Target, a glyoxalase/fosfomycin resistance/dioxygenase domain-containing protein: MPLVALLRCNDLDLTREHYRDALGFEVSETAEGTLSVRLEDCRVVFTAQDLWAAPAACSGTFYFHITDVEGYFAKVQDKARIAWPLQDMPYGSREFGVRDCNGYHLAFAQSAAAS

Starting antibody Fv: VH: EVQLVESGGGLIQPGGSLRLSCVVSGFTLSKSPMSWIRQAPGKGLEWVSVISDDGKTYYADSVKGRFTISRDSSQNTLYLQMNSLRAEDTAVYYCAREFPPSFAWGQGTLVTVSS VL: DIQMTQSPSPLSASVGDRVTITCQASQDPRGPLNWYQQKPGKAPKLLIHDETSLQAGVPSRFSGSGSGTDFTFTISSLQPEDIATYYCQQGKYNSWTFGGGTKVEIK

This is the structural model for those sequences.
């Protein structure tokens, strides 16, 4: 069963534009004022509500395992805020990192070969 | 436990050439971006060059066309070929890895360009 | 090219003082903003990466903040061992810039 994260964002409109235009996610909205963003099988939901009495922050990285990390990096590298470039990590991951418009760290990692 | 050890510095006349070496341990050099940074005596830090994991190279304007970064994965060694050296290239040269998950700098090697 | 302007330079303070160093980028770097400490004769040491992330083993009196083009490095209570030159650094995979440095001295 896949994990879905619900995160606080600073601004729904800016988050929509960032994820759609800079990161190339599919975006959708609900009548309740949340934003759903999806890349392949990975989904995150944003709310501008302060449900947690805390700022938009996380002491971690959200990993998105995708089918073609090379092609995705080439697509977004000039639009996104690159936190670390595409590389092979010592823990066996081929990935790059982004800091989104809310300050969250996202890693986009090569999933195992499906074929 | 990443270790970086520079060598190859020394005294050279203007117009001369010198090749710096950086022996790397604790990660796979051919799959990681690496940098050269320099510091002139009594001055601040200046980025010189980076080589990406896929072999693309980037240079500061002050060295472009004169310096070449390269690597030999079989020897796990990073190089900086410095041609047409000038007095303003006098500096301690550091090799470094400056991206997550680990940051490491060598102790530096001194290059003095003087007649 | 992005220019990084660091201030003050130099800075004198007393032990126990709160020390603040600022770094201003000529435009949003859209990359990590890091802070380095360098003591004479030594290689630079990374203290803070990506604006706020404190490196392992770095005392909690060090912190970073900021966004866009304005970044701040703070020592909450200056200690004698904190005498050094501090550099901000912005960088992406293909172009990096260091600030000019701030030498911190004891009054």
């Amino acid at each position: 069963m896949p994990l879905v994260a619900l995160l606080r964002c600073n601004d729904l409109d800016l988050t929509r534009e960032h994820y759609r235009d800079a990161l190339g996610f599919e975006v959708s909205e609900t009548a309740e004022g949340t934003l759903s963003v999806r890349l392949e099988d990975c989904r995150v939901v944003f709310t501008a509500q302060d449900l947690w009495a805390a700022p938009a922050a996380c002491s971690g990285t959200f990993y998105f395992h995708i089918t073609d990390v090379e092609g995705y990096f080439a697509k977004v590298q000039d639009k996104a805020r690159i936190a670390w470039p595409l590389q092979d990590m010592p823990y066996g991951s081929r990935e790059f990192g982004v800091r989104d418009c809310n300050g969250y760290h996202l890693a986009f990692a090569q999933s195992a070969a499906a074929s | 436990e990443v270790q970086l050890v520079e060598s190859g510095g020394g005294l050279i006349q203007p117009g001369g050439s010198l090749r710096l070496s950086c022996v790397v341990s604790g990660f796979t050099l051919s799959k990681s971006p690496m940098s050269w940074i320099r510091q002139a005596p009594g001055k601040g830090l200046e980025w010189v060059s980076v080589i990406s994991d896929d072999g693309k190279t980037y240079y500061a304007d002050s060295v472009k066309g004169r310096f070449t970064i390269s690597r030999d994965s079989s020897q796990n060694t990073l190089y900086l070929q410095m041609n047409s050296l000038r007095a303003e290239d006098t500096a301690v040269y550091y090799c470094a890895r400056e991206f997550p998950p680990s940051f490491a700098w060598g102790q530096g090697t001194l290059v003095t360009v003087s007649s | 090219d992005i220019q990084m302007t660091q201030s003050p330079s130099p800075l004198s303070a007393s032990v126990g003082d709160r020390v603040t160093i600022t770094c201003q980028a000529s435009q949003d770097p859209r990359g990590p903003l890091n802070w380095y400490q360098q003591k004479p004769g030594k290689a630079p040491k990374l203290l803070i990466h990506d604006e706020t992330s404190l490196q392992a083993g770095v005392p909690s009196r060090f912190s970073g903040s900021g966004s866009g083009t304005d970044f701040t490095f703070t020592i909450s209570s200056l200690q004698p061992e904190d005498i050094a030159t501090y550099y901000c650094q912005q960088g992406k995979y293909n172009s990096w810039t260091f600030g000019g440095g701030t030498k911190v001295e004891i009054k």

The site centers on the target's loop and strand residues from D78 to Y91, flanked by helical E70, F73 and Q77 and by strand residues R94, R99 and H105. All structures are computed, and each verdict on binding is a prediction from the modeled interface, not a measurement. Numbering is sequential along each chain. Antibody residues are marked heavy-chain or light-chain, and unmarked residues are the target's. Each design is made from and compared with the template, the best design so far.

Light-chain K92R replaces a CDR-L3 lysine that only grazes Q77, A80 and I82. The design comes out ahead in the prediction and becomes the template. Arginine hydrogen-bonds to the backbone of Q77 and A80, probably because its guanidinium can span carbonyls that lysine's single amine cannot.

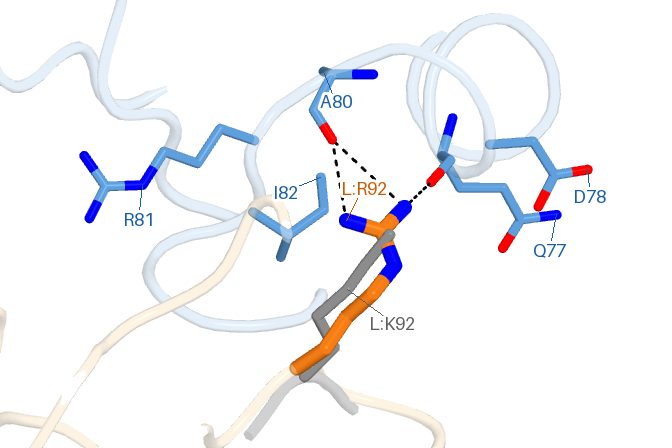
Light-chain K92R near Q77, A80 and I82, with the old side chain gray, the new one orange and target residues blue. Dashes in these pictures mark polar contacts in a single prediction; the text counts only contacts that most of the models share.

In CDR-H2, heavy-chain D53Y changes an aspartate that rests against L86 and Q87 and forms a salt bridge with R94. It outperforms in silico and is kept. Tyrosine lies against all three and E70, hydrogen-bonding to E70 and R94. A broad ring with a polar tip seems to repay the lost charge.

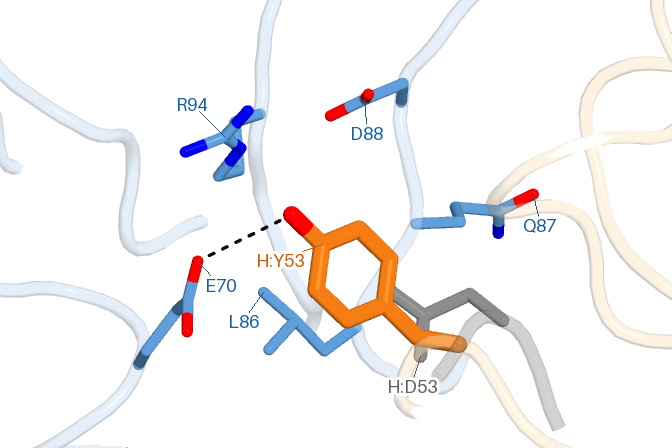
Heavy-chain D53Y with E70, L86, Q87 and R94.

Heavy-chain Y53R exchanges that tyrosine, with its bonds to E70 and R94, for arginine. This design falls far behind in the prediction. The antibody shifts, arginine settles against Q87 and P90, and heavy-chain R97 loses its hydrogen bond to Q87. Repulsion from R94 is a plausible cause.

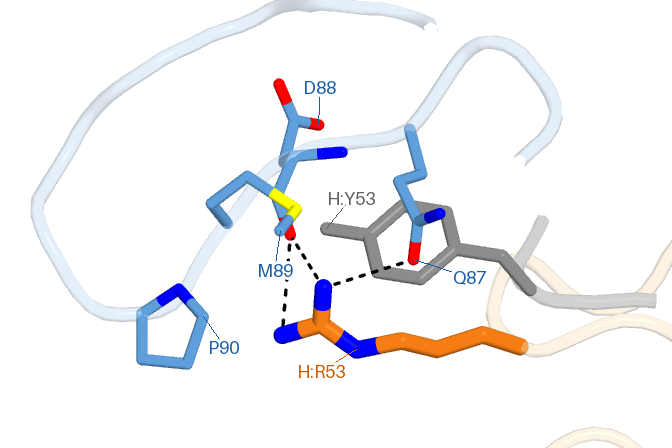
Heavy-chain Y53R near Q87 and P90, with the old binder laid onto the new pose.

Heavy-chain P33H and P101F replace two prolines, the first touching P85 and Q87, the second M89 and P90. Together they outperform the template in silico, and both carry forward. Histidine keeps its neighbors and adds a backbone hydrogen bond with Q87, while phenylalanine meets W84 and H105. Heavy-chain R97 and E98 also gain hydrogen bonds to D88 and Q87, respectively. Aromatic packing and bonding along the strand may both help, but neither mutation can be credited alone.

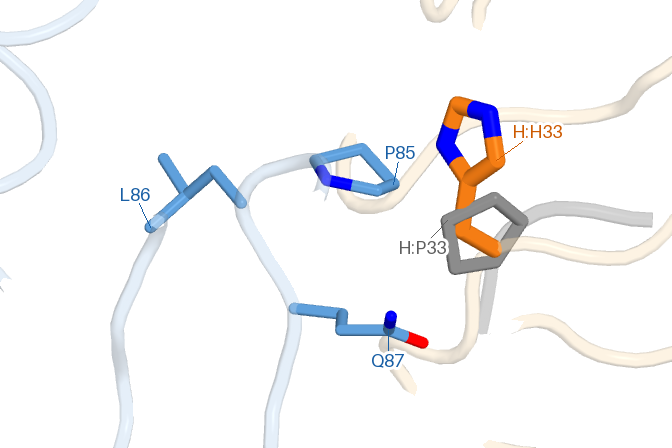
Heavy-chain P33H beside P85, L86 and Q87.

Light-chain G31E adds a side chain where glycine skims R81 and I82. The design underperforms in silico. Glutamate makes only glancing contact with R81, and heavy-chain Y53 loses its hydrogen bonds to E70 and R94. The added group may unsettle the wider fit without earning a salt bridge.

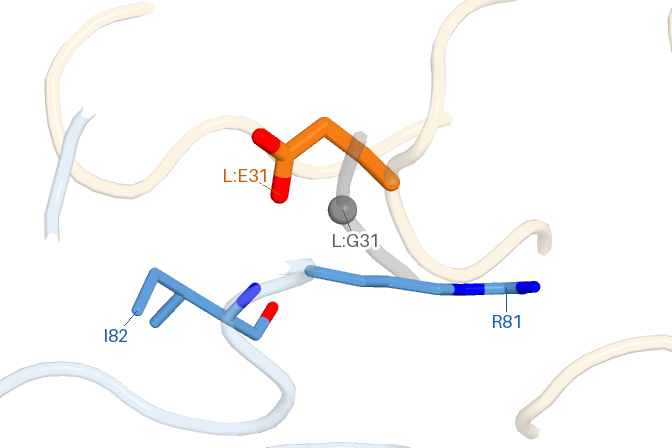
Light-chain G31E next to R81 and I82.

Heavy-chain Y53T puts threonine in place of the ring spanning E70, L86, Q87 and R94. In the prediction it comes out far behind. Threonine touches Q87 and bonds to the L86 backbone but appears too short for E70 and R94. Backbone hydrogen bonds involving heavy-chain K31 and H33 also disappear.

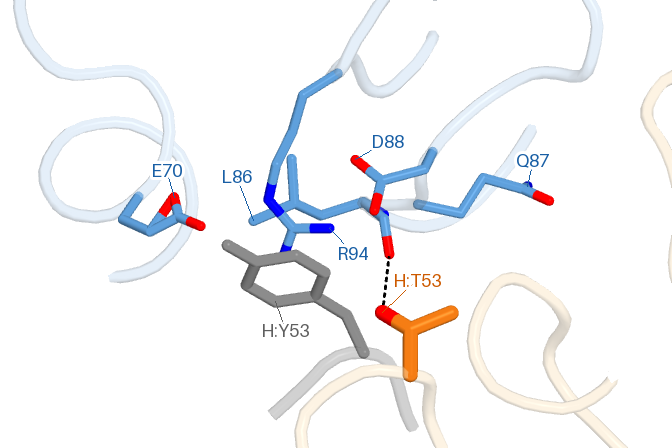
Heavy-chain Y53T among E70, L86, Q87 and R94.

Heavy-chain Y53D returns the same tyrosine, bonded to E70 and R94, to the starting aspartate. It underperforms in silico, though less severely than threonine or arginine. Aspartate touches L86 and Q87 and restores the R94 salt bridge, which probably offsets part of the cost of losing the ring and its reach to E70.

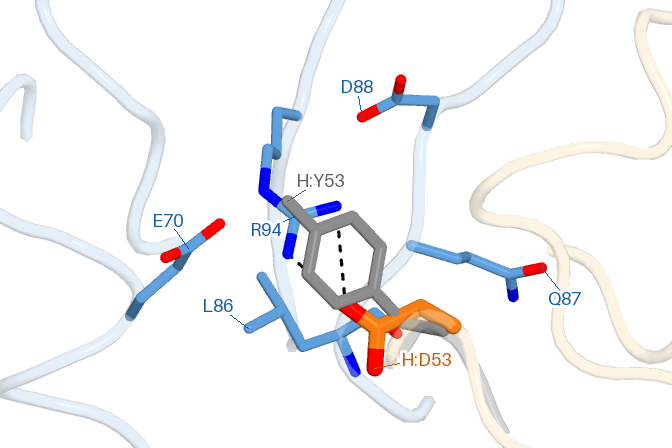
Heavy-chain Y53D with E70, L86, Q87 and R94.

Light-chain R30L alters a CDR-L1 arginine that hydrogen-bonds to the D78 backbone and pairs backbone to backbone with I82. The prediction puts this design ahead, making it the template. Leucine keeps the I82 bond and nestles against A80, while light-chain G31 gains a hydrogen bond to R81 and light-chain Y93 one to D78. A compact nonpolar side chain may seat the loop better.

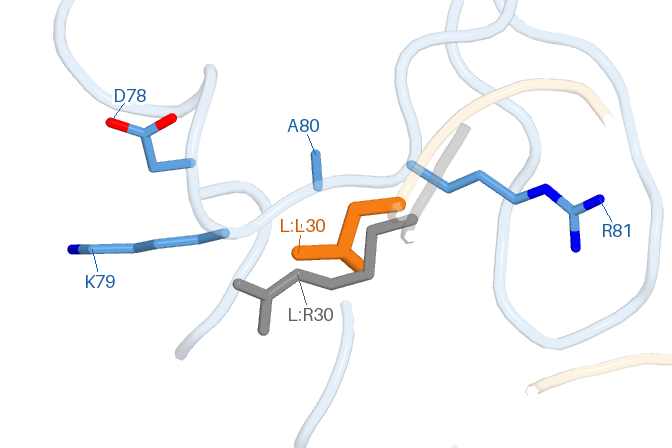
Light-chain R30L alongside D78, K79, A80 and R81.

Heavy-chain E98D shortens a CDR-H3 glutamate that contacts P85 and makes a backbone hydrogen bond with Q87. The result underperforms in silico. Aspartate retains both interactions, so its own contacts do not explain the drop. The cost may be indirect, as heavy-chain H33 lets go of Q87 and heavy-chain F27 of P90.

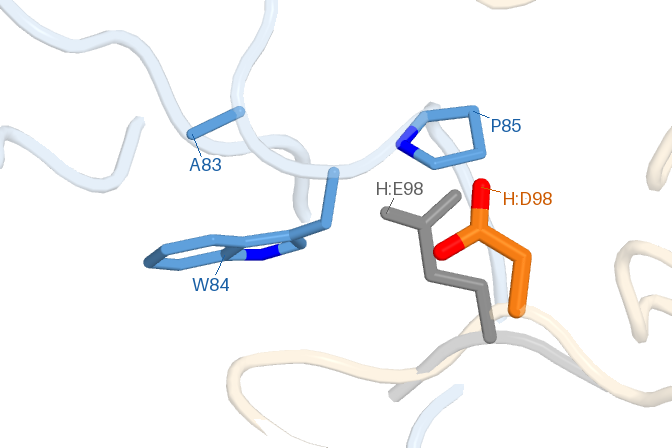
Heavy-chain E98D near A83, W84 and P85.

Light-chain D50S and E51D change adjacent CDR-L2 acids. The aspartate forms salt bridges with R81 and R99 and hydrogen-bonds to H105, while the glutamate pairs with R81. The design finishes about level in the prediction, and the template stays. Serine keeps only a backbone bond with R99, but light-chain D51 now pairs with R99 and light-chain D28 with R81. Both arginines still have acidic partners, which may explain the tie.

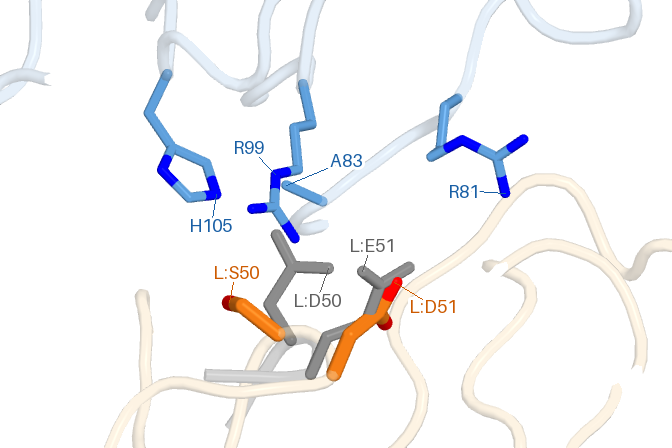
Light-chain D50S and E51D with R81, R99 and H105.

Heavy-chain H33F and F101P replace the histidine on P85 and Q87 and the phenylalanine on W84 and H105. The pair underperforms by a wide margin in silico. The new phenylalanine touches only P85, and proline returns to M89 and P90. Losing histidine's Q87 bond and the aromatic contact with H105 could each matter, but their shares are unknown.

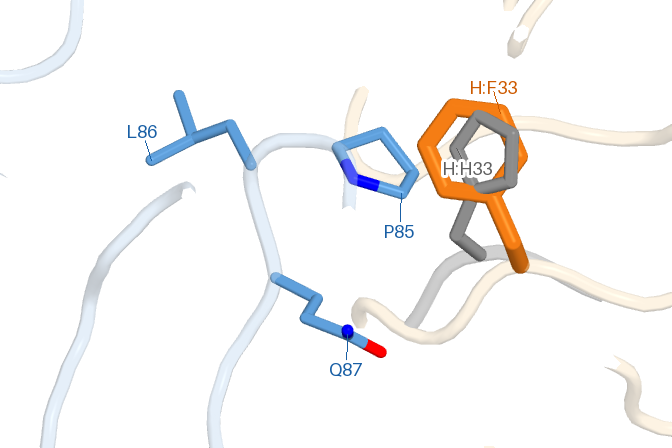
Heavy-chain H33F beside P85, L86 and Q87.

Light-chain G31A and Y93L change a glycine whose backbone bonds to R81 and a tyrosine that lies on F73 and Q77 and hydrogen-bonds to Q77 and D78. Predicted performance is essentially unchanged, and neither mutation is adopted. Alanine preserves the R81 bond, and leucine covers F73, Q77 and P85. Nonpolar packing may make up for the missing hydroxyl, though the two mutations could also offset each other.

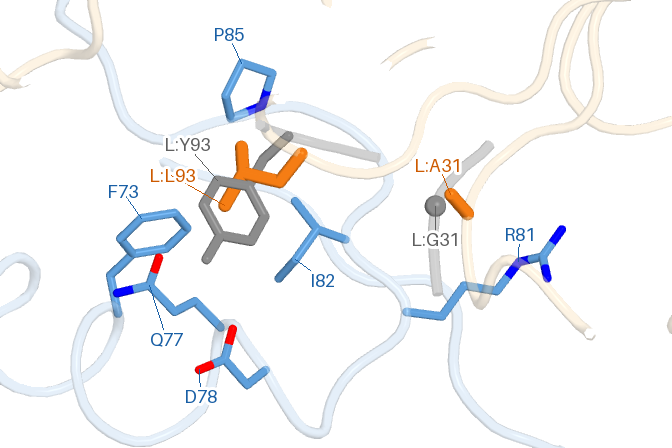
Light-chain Y93L and G31A with F73, Q77, D78, R81 and P85.

Heavy-chain Y53T and E98D together shorten the tyrosine reaching E70 and R94 and the glutamate contacting P85 and Q87. This design comes out far behind in the prediction. The antibody moves, leaving threonine just brushing Q87 and aspartate without a lasting contact. Each mutation also trails alone, and together they seem to loosen the modeled hold on the strand.

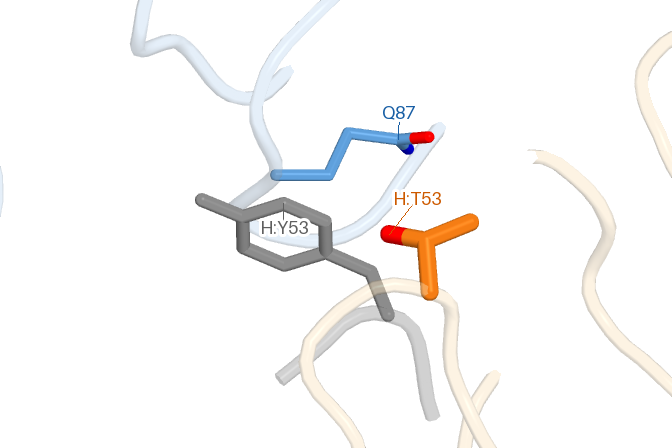
Heavy-chain Y53T near Q87, with the old binder laid onto the new pose.

Light-chain D50Y substitutes a ring for the acid engaging R81, R99 and H105. In silico, it underperforms heavily. Tyrosine leans on A83 and H105 and keeps the backbone bond with R99, but the position's salt bridges vanish, as does that of light-chain E51. Light-chain D28 picks up R81, so the likely costs are added bulk and an R99 left without its acid.

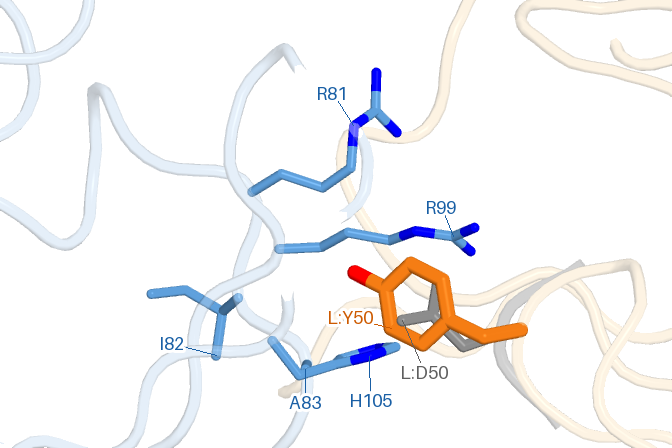
Light-chain D50Y among R81, A83, R99 and H105.

Light-chain P32E swaps a proline resting on A83 for glutamate. The design lands far behind in the prediction. Modeling yields no reliable placement of the antibody, so new contacts cannot be read. Proline may hold CDR-L1 in shape, and a charge may suit the nonpolar A83 poorly.

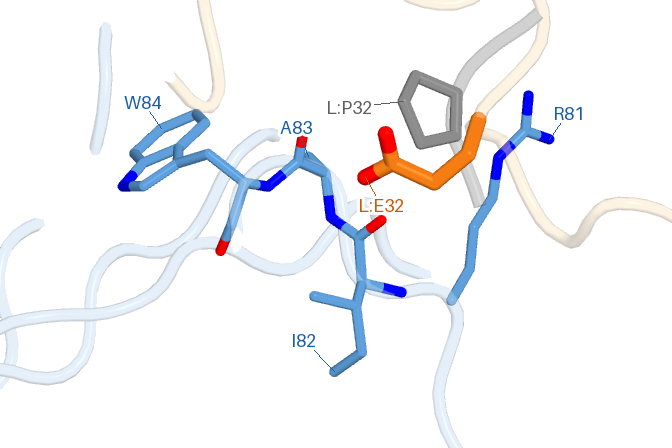
Light-chain P32E near R81, A83 and W84, with the variant laid onto the earlier design's pose.

The best design overall carries heavy-chain P33H, D53Y and P101F with light-chain R30L and K92R. It comes out far ahead of the start in the prediction, with a confidently modeled interface.

Final sequence: VH: EVQLVESGGGLIQPGGSLRLSCVVSGFTLSKSHMSWIRQAPGKGLEWVSVISYDGKTYYADSVKGRFTISRDSSQNTLYLQMNSLRAEDTAVYYCAREFPFSFAWGQGTLVTVSS VL: DIQMTQSPSPLSASVGDRVTITCQASQDPLGPLNWYQQKPGKAPKLLIHDETSLQAGVPSRFSGSGSGTDFTFTISSLQPEDIATYYCQQGRYNSWTFGGGTKVEIK

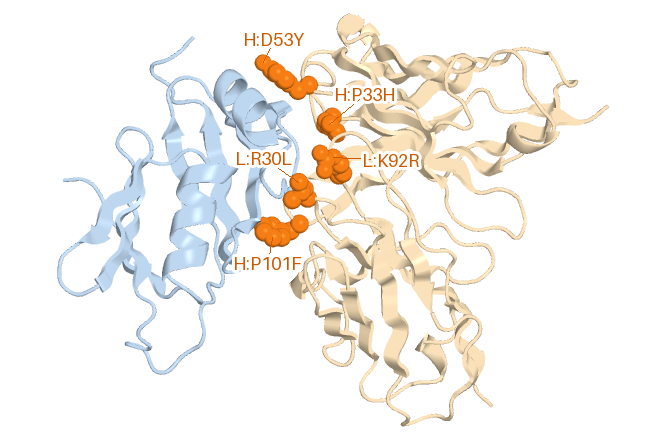
The final complex, with the target pale blue, the binder pale orange and side chains that differ from the start as orange spheres.

The predictions favor a heavy chain that hydrogen-bonds along Q87 and D88 and sets rings on either side. The clearest preference is for heavy-chain Y53, whose ring and hydroxyl reach across E70, L86, Q87 and R94. Heavy-chain H33 and F101 are favored as a pair, placing a polar ring at Q87 and a nonpolar one at W84 and H105. Heavy-chain E98 does better than a shorter acid.

For the rest of the site, they favor light-chain R92, which ends up paired with D78, nonpolar light-chain L30 and P32 against A80 and A83, and acids for both R81 and R99, with some freedom in placement. Light-chain position 93 appears to accept tyrosine or leucine against F73. They disfavor short or positive side chains at heavy-chain 53, glutamate at light-chain 31 or 32, and a bulky neutral ring at light-chain 50.